HipB is the antitoxin of a type II toxin-antitoxin system from Gammaproteobacteria. The sequence used here may represent a single domain of the protein, and the binder was a nanobody (VHH).

Target sequence: MIYSPKQLANQLLLIRTKNNWTQQDIAAKAGVKQATISNFENDPERCQLQTVFKIMQALQVHMQVSDTALNTMSDEDSW

Starting nanobody: QVQLQESGGGSVQPGGSLTLSCAASGYTDSLEANGWFRQAPGKENEGVAAISYDGRSTTYADSVKGRFTISRDNAKDTVYLRMNSLKPEDTAIYYCASLGYDERLRIYELYWGQGTQVTVSS

Here is the predicted structure of the unmutated complex.
């Protein structure tokens, strides 16, 4: 579960690593400088949100927003 | 569904060495990468090293390049962080993390260990 910029950056770092992509590879795909990728991975809280979306697109992932509507009294949730 | 157990932390003098281990158990077939992260007192969590499940790709923070080595033993589902030339600024709680992919939901999940303390002081 992601609840901070640091957790997002940590997960995206591992996604980059599993695909054998370098920071330079992602920077080229996202249209940013390599330093921008490095700064995001080290200090994501200072990164502009628009840049974060460019990085996610370059990593071939996207954000999905959902409710955390867990109701233990709902029969649909019991199955 | 994946459990991670770190070991190997402790106290060491500057210039010393430690090797951290992270054993994975549970549903490990979904794992695609492993990483080591650390959190020093008063600082935010930071990435230290990462390795792909097949071992072909590694990533290191600039502050640890040449001193730390991440490696993986697939037969044991274990990831190692060999730390040489330790400095006081390496003092932190070190966390193992594993990236899994849930094919049903098409989402990535990040699993965390409990952390192991590394202290570098004279």
């Amino acid at each position: 579960m992601i609840y901070s910029p640091k957790q997002l950056a940590n997960q995206l770092l591992l996604i980059r690593t599993k695909n054998n992509w370098t920071q330079q590879d992602i920077a080229a795909k996202a249209g940013v400088k390599q330093a921008t990728i490095s700064n995001f991975e080290n200090d994501p809280e200072r990164c502009q949100l628009q840049t974060v979306f460019k990085i996610m697109q370059a990593l071939q992932v996207h954000m999905q927003v959902s409710d955390t509507a867990l109701n233990t009294m709902s029969d649909e949730d019991s199955w | 569904q994946v459990q991670l157990q770190e070991s190997g932390g402790g106290s060491v003098q500057p210039g010393g060495s430690l090797t951290l281990s992270c054993a994975a158990s549970g549903y490990t077939d979904s794992l695609e990468a492993n990483g080591w992260f650390r959190q020093a007192p008063g600082k935010e969590n930071e990435g230290v090293a990462a390795i792909s499940y097949d071992g072909r790709s590694t990533t290191y923070a600039d502050s640890v390049k040449g001193r730390f080595t991440i490696s993986r033993d697939n037969a044991k589902d274990t990831v190692y962080l060999r730390m040489n030339s330790l400095k006081p600024e390496d003092t932190a709680i070190y966390y193992c993390a594993s990236l899994g992919y849930d094919e049903r939901l098409r989402i990535y999940e990040l699993y965390w260990g409990q952390g192991t303390q590394v202290t570098v002081s004279s």

The site on HipB comprised the helical residues K6, N10, Q11, L13, L14, I15, R16, T17, K18 and E45, together with the loop residues M1, N20 and V61. Residues are numbered sequentially along each chain, without an antibody numbering scheme. All structures and all effects on binding described here were computed by a prediction model, and none was measured in the laboratory. Each candidate carried one or more substitutions in the nanobody and was compared with the working design, the best sequence up to that point, which was initially the starting nanobody.

The first candidate, L99F in CDR3, gave a predicted loss. The leucine had rested against target L14 and I15, and the phenylalanine kept these partners while extending to Q11 and K18. Some packing appeared elsewhere, but binder N45 lost its backbone hydrogen bond to target K6, and binder S57 lost its packing against target T17 and its bond to that residue's backbone. The ring may have been accommodated by shifting the nanobody at the expense of polar contacts. Leucine was retained.

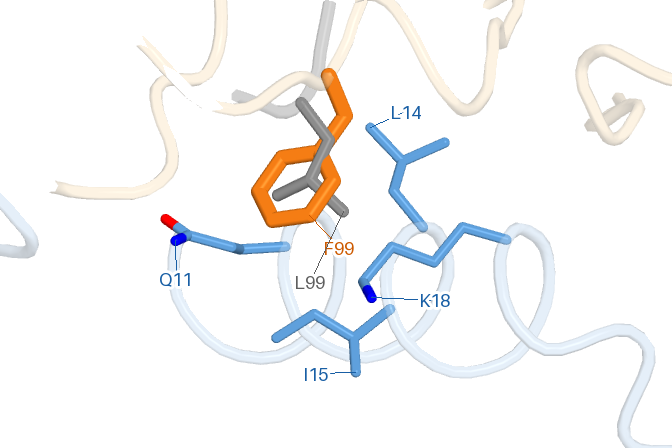
L99F beside target Q11, L14, I15 and K18, with the old side chain in gray, the new one in orange and target residues in blue. Only one of the repeated predictions is pictured each time, with dashes for its possible hydrogen bonds; the text goes by what most predictions agree on, which may be fewer bonds.

With G35F in CDR1, computed binding went down sharply. The glycine had only grazed target L14, and with phenylalanine in its place the complex could not be modelled with confidence. Glycine has no side chain, so a plausible inference is that the ring occupied space needed for the target helix to approach.

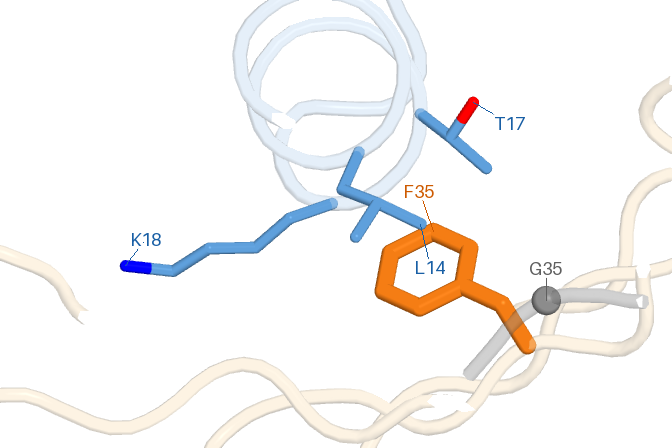
G35F with target L14, T17 and K18.

A33E, also in CDR1, came out far behind in the prediction. The alanine had sat against target K18, and the glutamate variant yielded no reliable binding geometry. Although an acid near a lysine might seem attractive, K18 already formed a salt bridge with binder E32. A longer, charged side chain was probably difficult to fit into a spot suited to a methyl group.

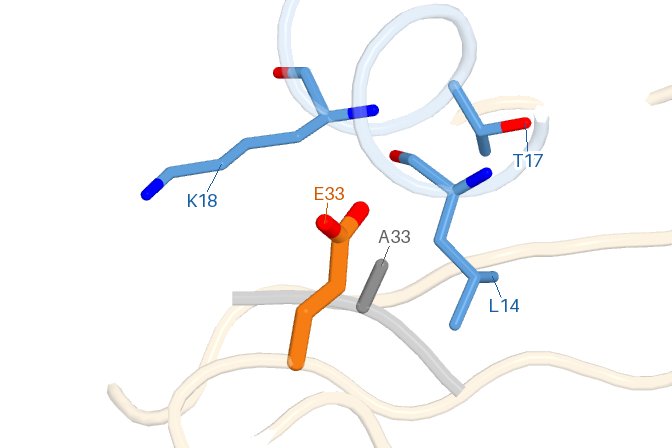
A33E with target L14, T17 and K18.

S52T in CDR2 produced a predicted loss. The serine had contacted target K18, and the threonine touched both K18 and T17. In exchange, binder S57 and T59 lost their hydrogen bonds to target T17, and S57 no longer lay against it. The added methyl group seemed to disturb the neighboring polar contacts, and the working design stayed as it was.

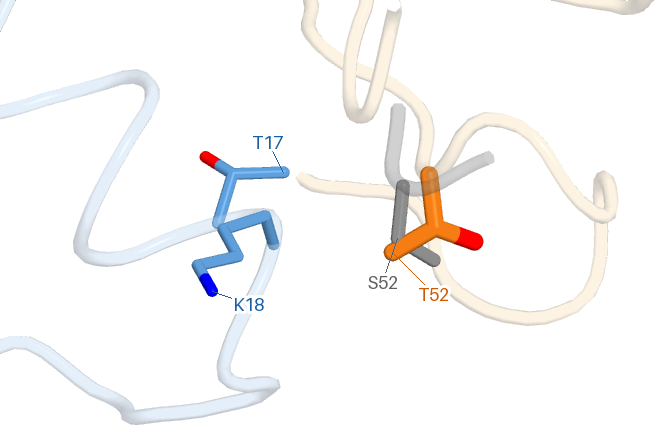
S52T with target T17 and K18.

For L99V, the predicted loss was large. The leucine's contacts with target L14 and I15 gave way to a model too uncertain to interpret. Valine is shorter and branches closer to the backbone, so it may have failed to reach this nonpolar patch. Together with the phenylalanine result, this suggested that shape mattered at position 99 as well as hydrophobicity.

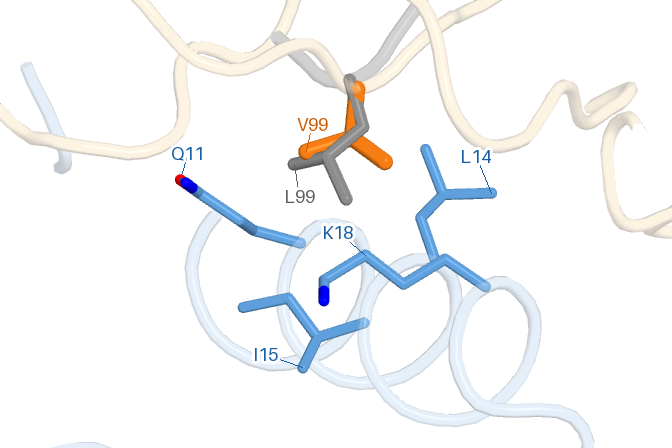
L99V with target Q11, L14, I15 and K18.

L110T in CDR3 came out ahead in the prediction. The leucine had lain across target N10, Q11 and L14, whereas the threonine formed hydrogen bonds with Q11, including one through the backbone. Binder Y108 gave up its own backbone bond to Q11, and binder N45 gained packing against target K6. A small hydroxyl-bearing residue apparently suited the glutamine amide better than a hydrocarbon did. This candidate became the working design.

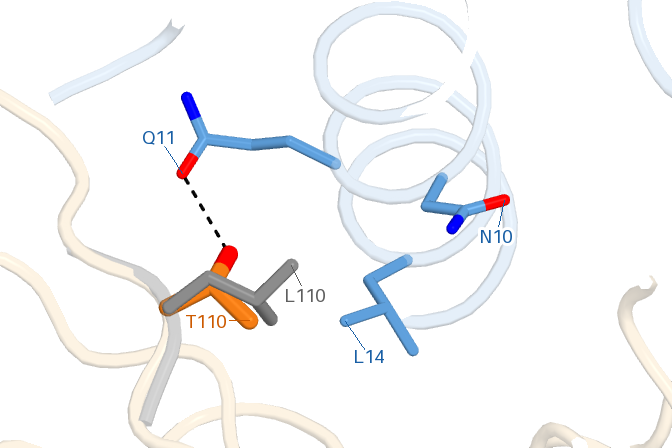
L110T with target N10, Q11 and L14.

R104S in CDR3 left computed binding essentially unchanged. Neither the arginine nor the serine engaged the target consistently, which fitted the indifference to losing a long, positively charged side chain. The substitution was not carried forward.

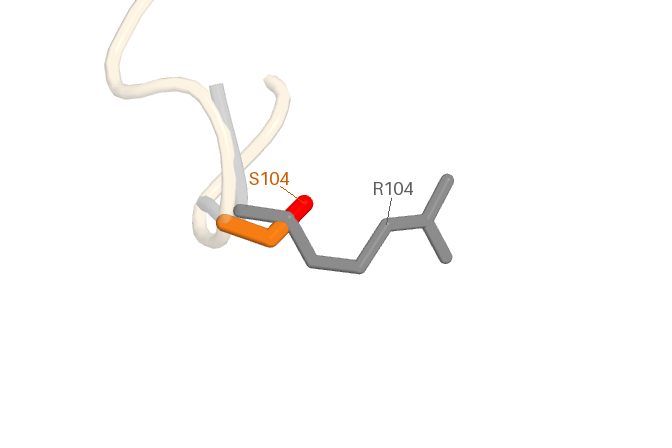
R104S, with no target residue near enough to be shown.

Computed binding went up with G100H, another CDR3 substitution. Neither glycine nor histidine held a persistent contact with HipB. Elsewhere, binder E109 gained a hydrogen bond to the backbone of target M1, while binder L99 lost a contact with target K18. Replacing a flexible glycine may have altered the conformation of the loop, although the contacts did not establish a cause. H100 joined T110 in the working design.

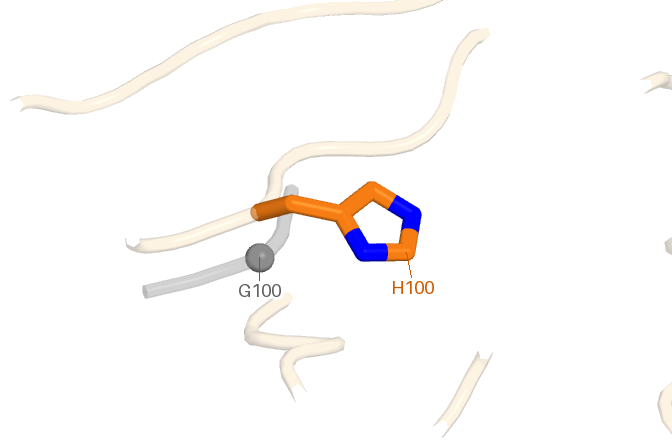
G100H, with no target residue within drawing distance.

T28D in CDR1 came out about level in the prediction. Position 28 had no lasting contact with HipB as either threonine or aspartate, so the new negative charge had no evident partner. The working design was left unaltered.

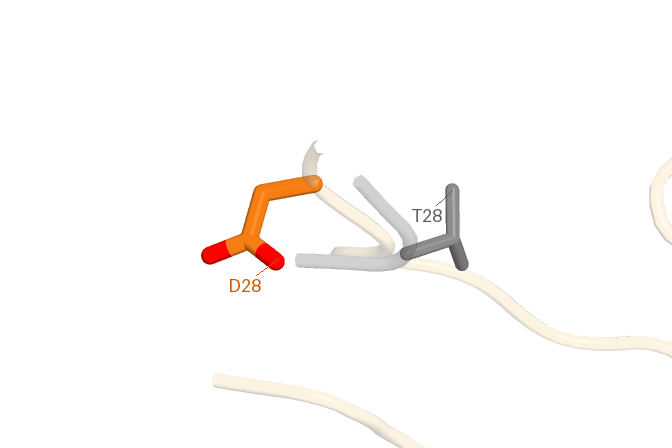
T28D, shown without target residues because none lies close by.

The CDR3 substitution E103S brought neither a predicted gain nor a loss. The glutamate had formed no stable interaction with the target, and the serine formed none either. Removing this charge appeared immaterial to the interface, and E103 was kept.

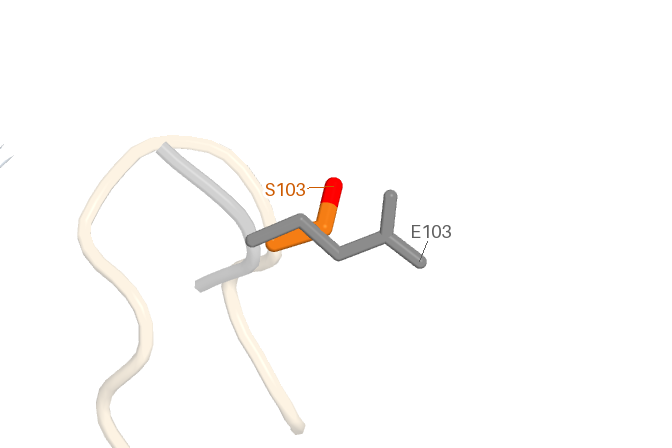
E103S, with no target residue in its immediate surroundings.

The combination T28D+S57G gave a predicted gain. D28 again stayed clear of the target. In CDR2, S57 had been hydrogen bonded to target N20 and the backbone of T17, and had also leaned on N20, whereas the glycine only brushed these residues. Binder T59 gained packing against target L13. Since T28D alone had made no clear difference in the same background, S57G was the likely source of the gain. Glycine may have let CDR2 settle against the helix in a way that outweighed the lost bonds. Both substitutions entered the working design.

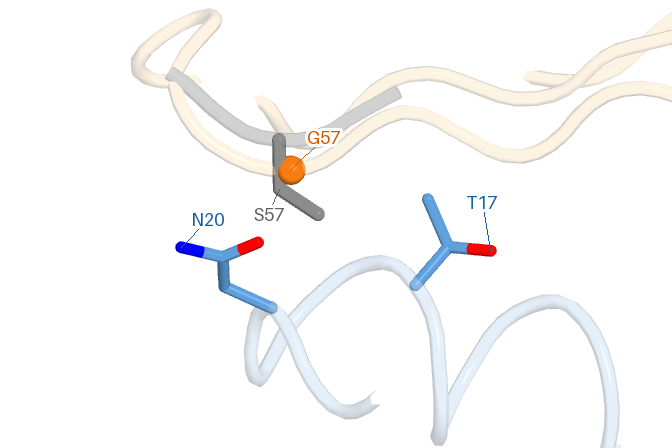
S57G with target T17 and N20.

The reversion T110L sent computed binding down. The threonine's hydrogen bonds to target Q11 were replaced by simple packing of the leucine against that residue. Binder Y108 recovered its backbone bond to Q11, but this evidently did not compensate. The preference for threonine thus held in a second background, and T110 remained.

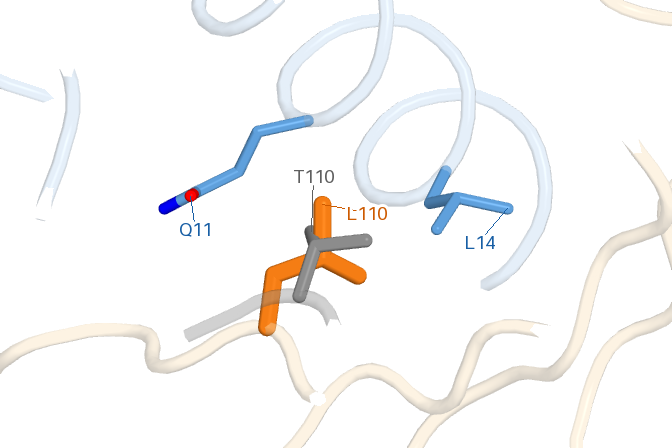
T110L with target Q11 and L14.

G35A+L99W resulted in a large predicted loss. In the working design, G35 lay at the edge of contact with target L14, and L99 rested on target Q11, L14 and I15. The candidate could not be placed reliably on HipB. Both substitutions added bulk near L14, which may have crowded the interface, but their individual effects could not be separated.

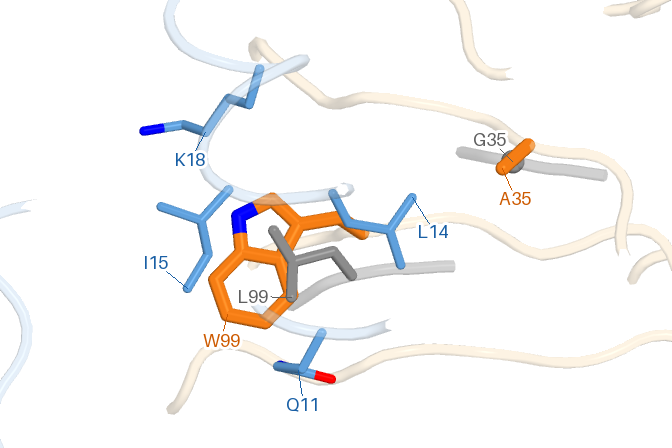
G35A+L99W with target Q11, L14, I15 and K18.

With R104A+L105R, computed binding held about steady. This pair moved a positive charge one position along CDR3, and neither position contacted the target consistently before or after. Binder T59 lost its packing against target L13 without an appreciable predicted cost. The pair was not adopted.

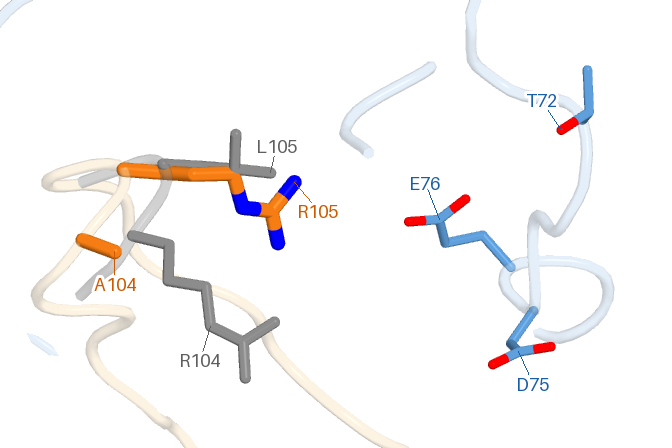
R104A+L105R with target T72, D75 and E76.

A97L, at the base of CDR3, came out behind in the prediction. The alanine had made only slight contact with target L14, and the leucine pressed directly against it. However, binder F37 lost its own contact with L14, binder T59 separated from target L13, and binder T110 lost its backbone hydrogen bond to target Q11. The larger side chain seemed to gain its contact by displacing established ones, so alanine was retained.

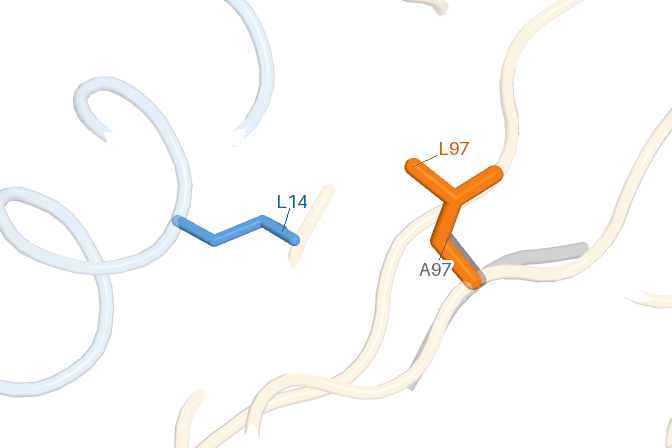
A97L with target L14.

Computed binding fell steeply with G35V. Unlike the glycine, the valine made full contact with target L14. In CDR2, binder S52 gained packing against target T17, and both S52 and G57 formed hydrogen bonds to target N20. Against this, the salt bridge between binder E32 and target K18 was lost, as was the packing of binder F37 against target L14 and of binder N45 against target K6. The pattern suggested that a side chain here pushed the helix out of position, consistent with every other candidate that had enlarged residue 35.

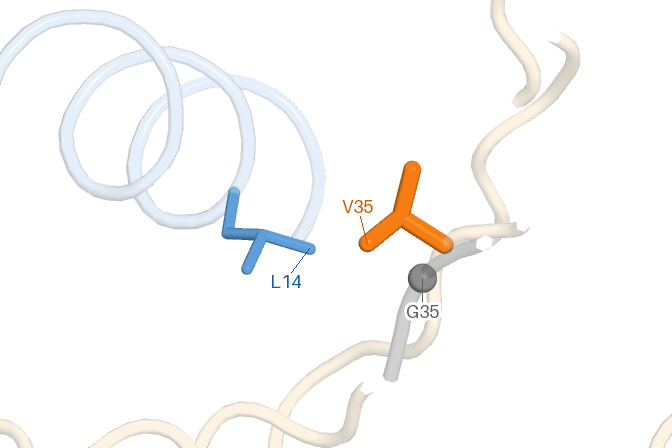
G35V with target L14.

E103R+L105R made no clear difference to predicted binding. The pair made CDR3 considerably more positive, yet neither arginine found a regular partner on HipB, just as the original residues had not. The contact between binder T59 and target L13 again disappeared, and the working design was kept.

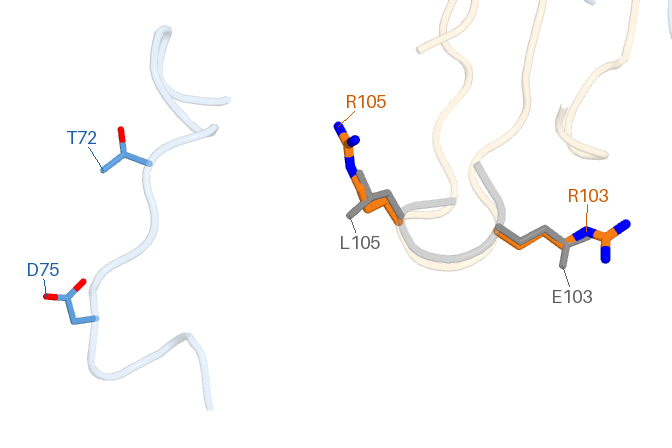
E103R+L105R with target T72 and D75.

A97Y+L99F fell far behind in the prediction. A97 had just reached target L14, and L99 had covered target Q11, L14 and I15, but with both aromatic residues present no dependable arrangement of the complex emerged. Crowding around L14 was a reasonable explanation, given the earlier predicted losses with A97L and L99F, although the share due to each ring was unknown.

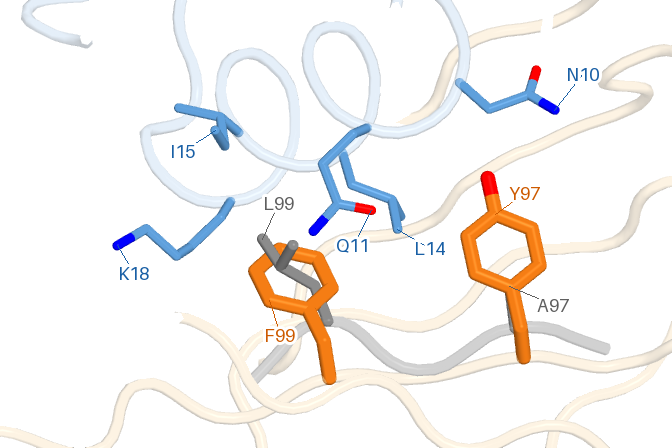
A97Y+L99F with target N10, Q11, L14, I15 and K18.

For N34L+L105H, the prediction was roughly unchanged. Residue 34 in CDR1 only skimmed target L14 whether it was asparagine or leucine, and residue 105 remained uninvolved. Binder L99 picked up a contact with target K18, with no clear predicted benefit. Neither substitution was carried forward.

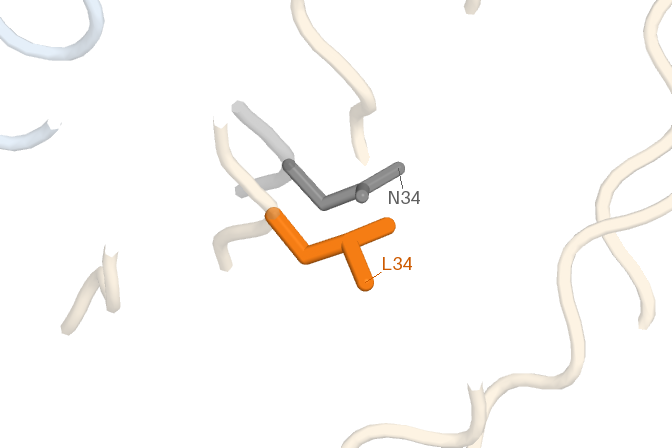
N34L+L105H, with no target residue close enough to appear.

The best design overall was therefore T28D+S57G+G100H+L110T. It showed a large predicted gain over the starting nanobody, and its interface was modelled with confidence.

Final nanobody: QVQLQESGGGSVQPGGSLTLSCAASGYDDSLEANGWFRQAPGKENEGVAAISYDGRGTTYADSVKGRFTISRDNAKDTVYLRMNSLKPEDTAIYYCASLHYDERLRIYETYWGQGTQVTVSS

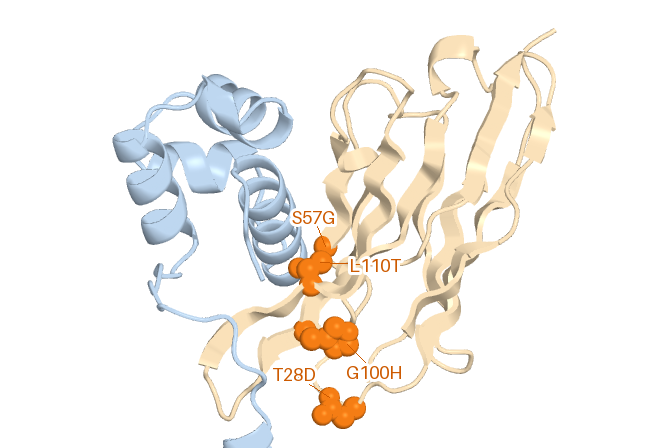
The final complex, with HipB in pale blue, the nanobody in pale orange and the side chains that differ from the start as orange spheres.

Taken together, the predictions favored a close nonpolar fit around HipB L13, L14 and I15, bordered by polar contacts. Binder L99 covered target Q11, L14 and I15, and leucine was preferred there to both valine and phenylalanine. Binder F37 met target N10 and L14, while binder Y108 met target I15, K18 and V61. Target K18 was further held by a hydrogen bond from Y108, a salt bridge with binder E32 and the small binder residues A33 and S52. Target T17 lay against binder A50 and was hydrogen bonded to binder T59. At the other end of the site, binder N45 bonded to target K6 and N10, binder W112 rested on target N10, and binder E109 bonded to the backbone of target M1. Several of these residues were never varied, nor was binder E44, which remained near the like-charged target E45.

Among the binder positions explored, the predictions favored threonine at 110 for hydrogen bonding to target Q11, glycine at 57, and histidine at 100, the last apparently acting indirectly. The substitutions tried at 28, 34 and 103 to 105 had little computed effect. The predictions argued against glutamate at 33, threonine at 52 and, above all, added bulk near target L14, where glycine at 35 and alanine at 97 appeared to leave the room the helix needed.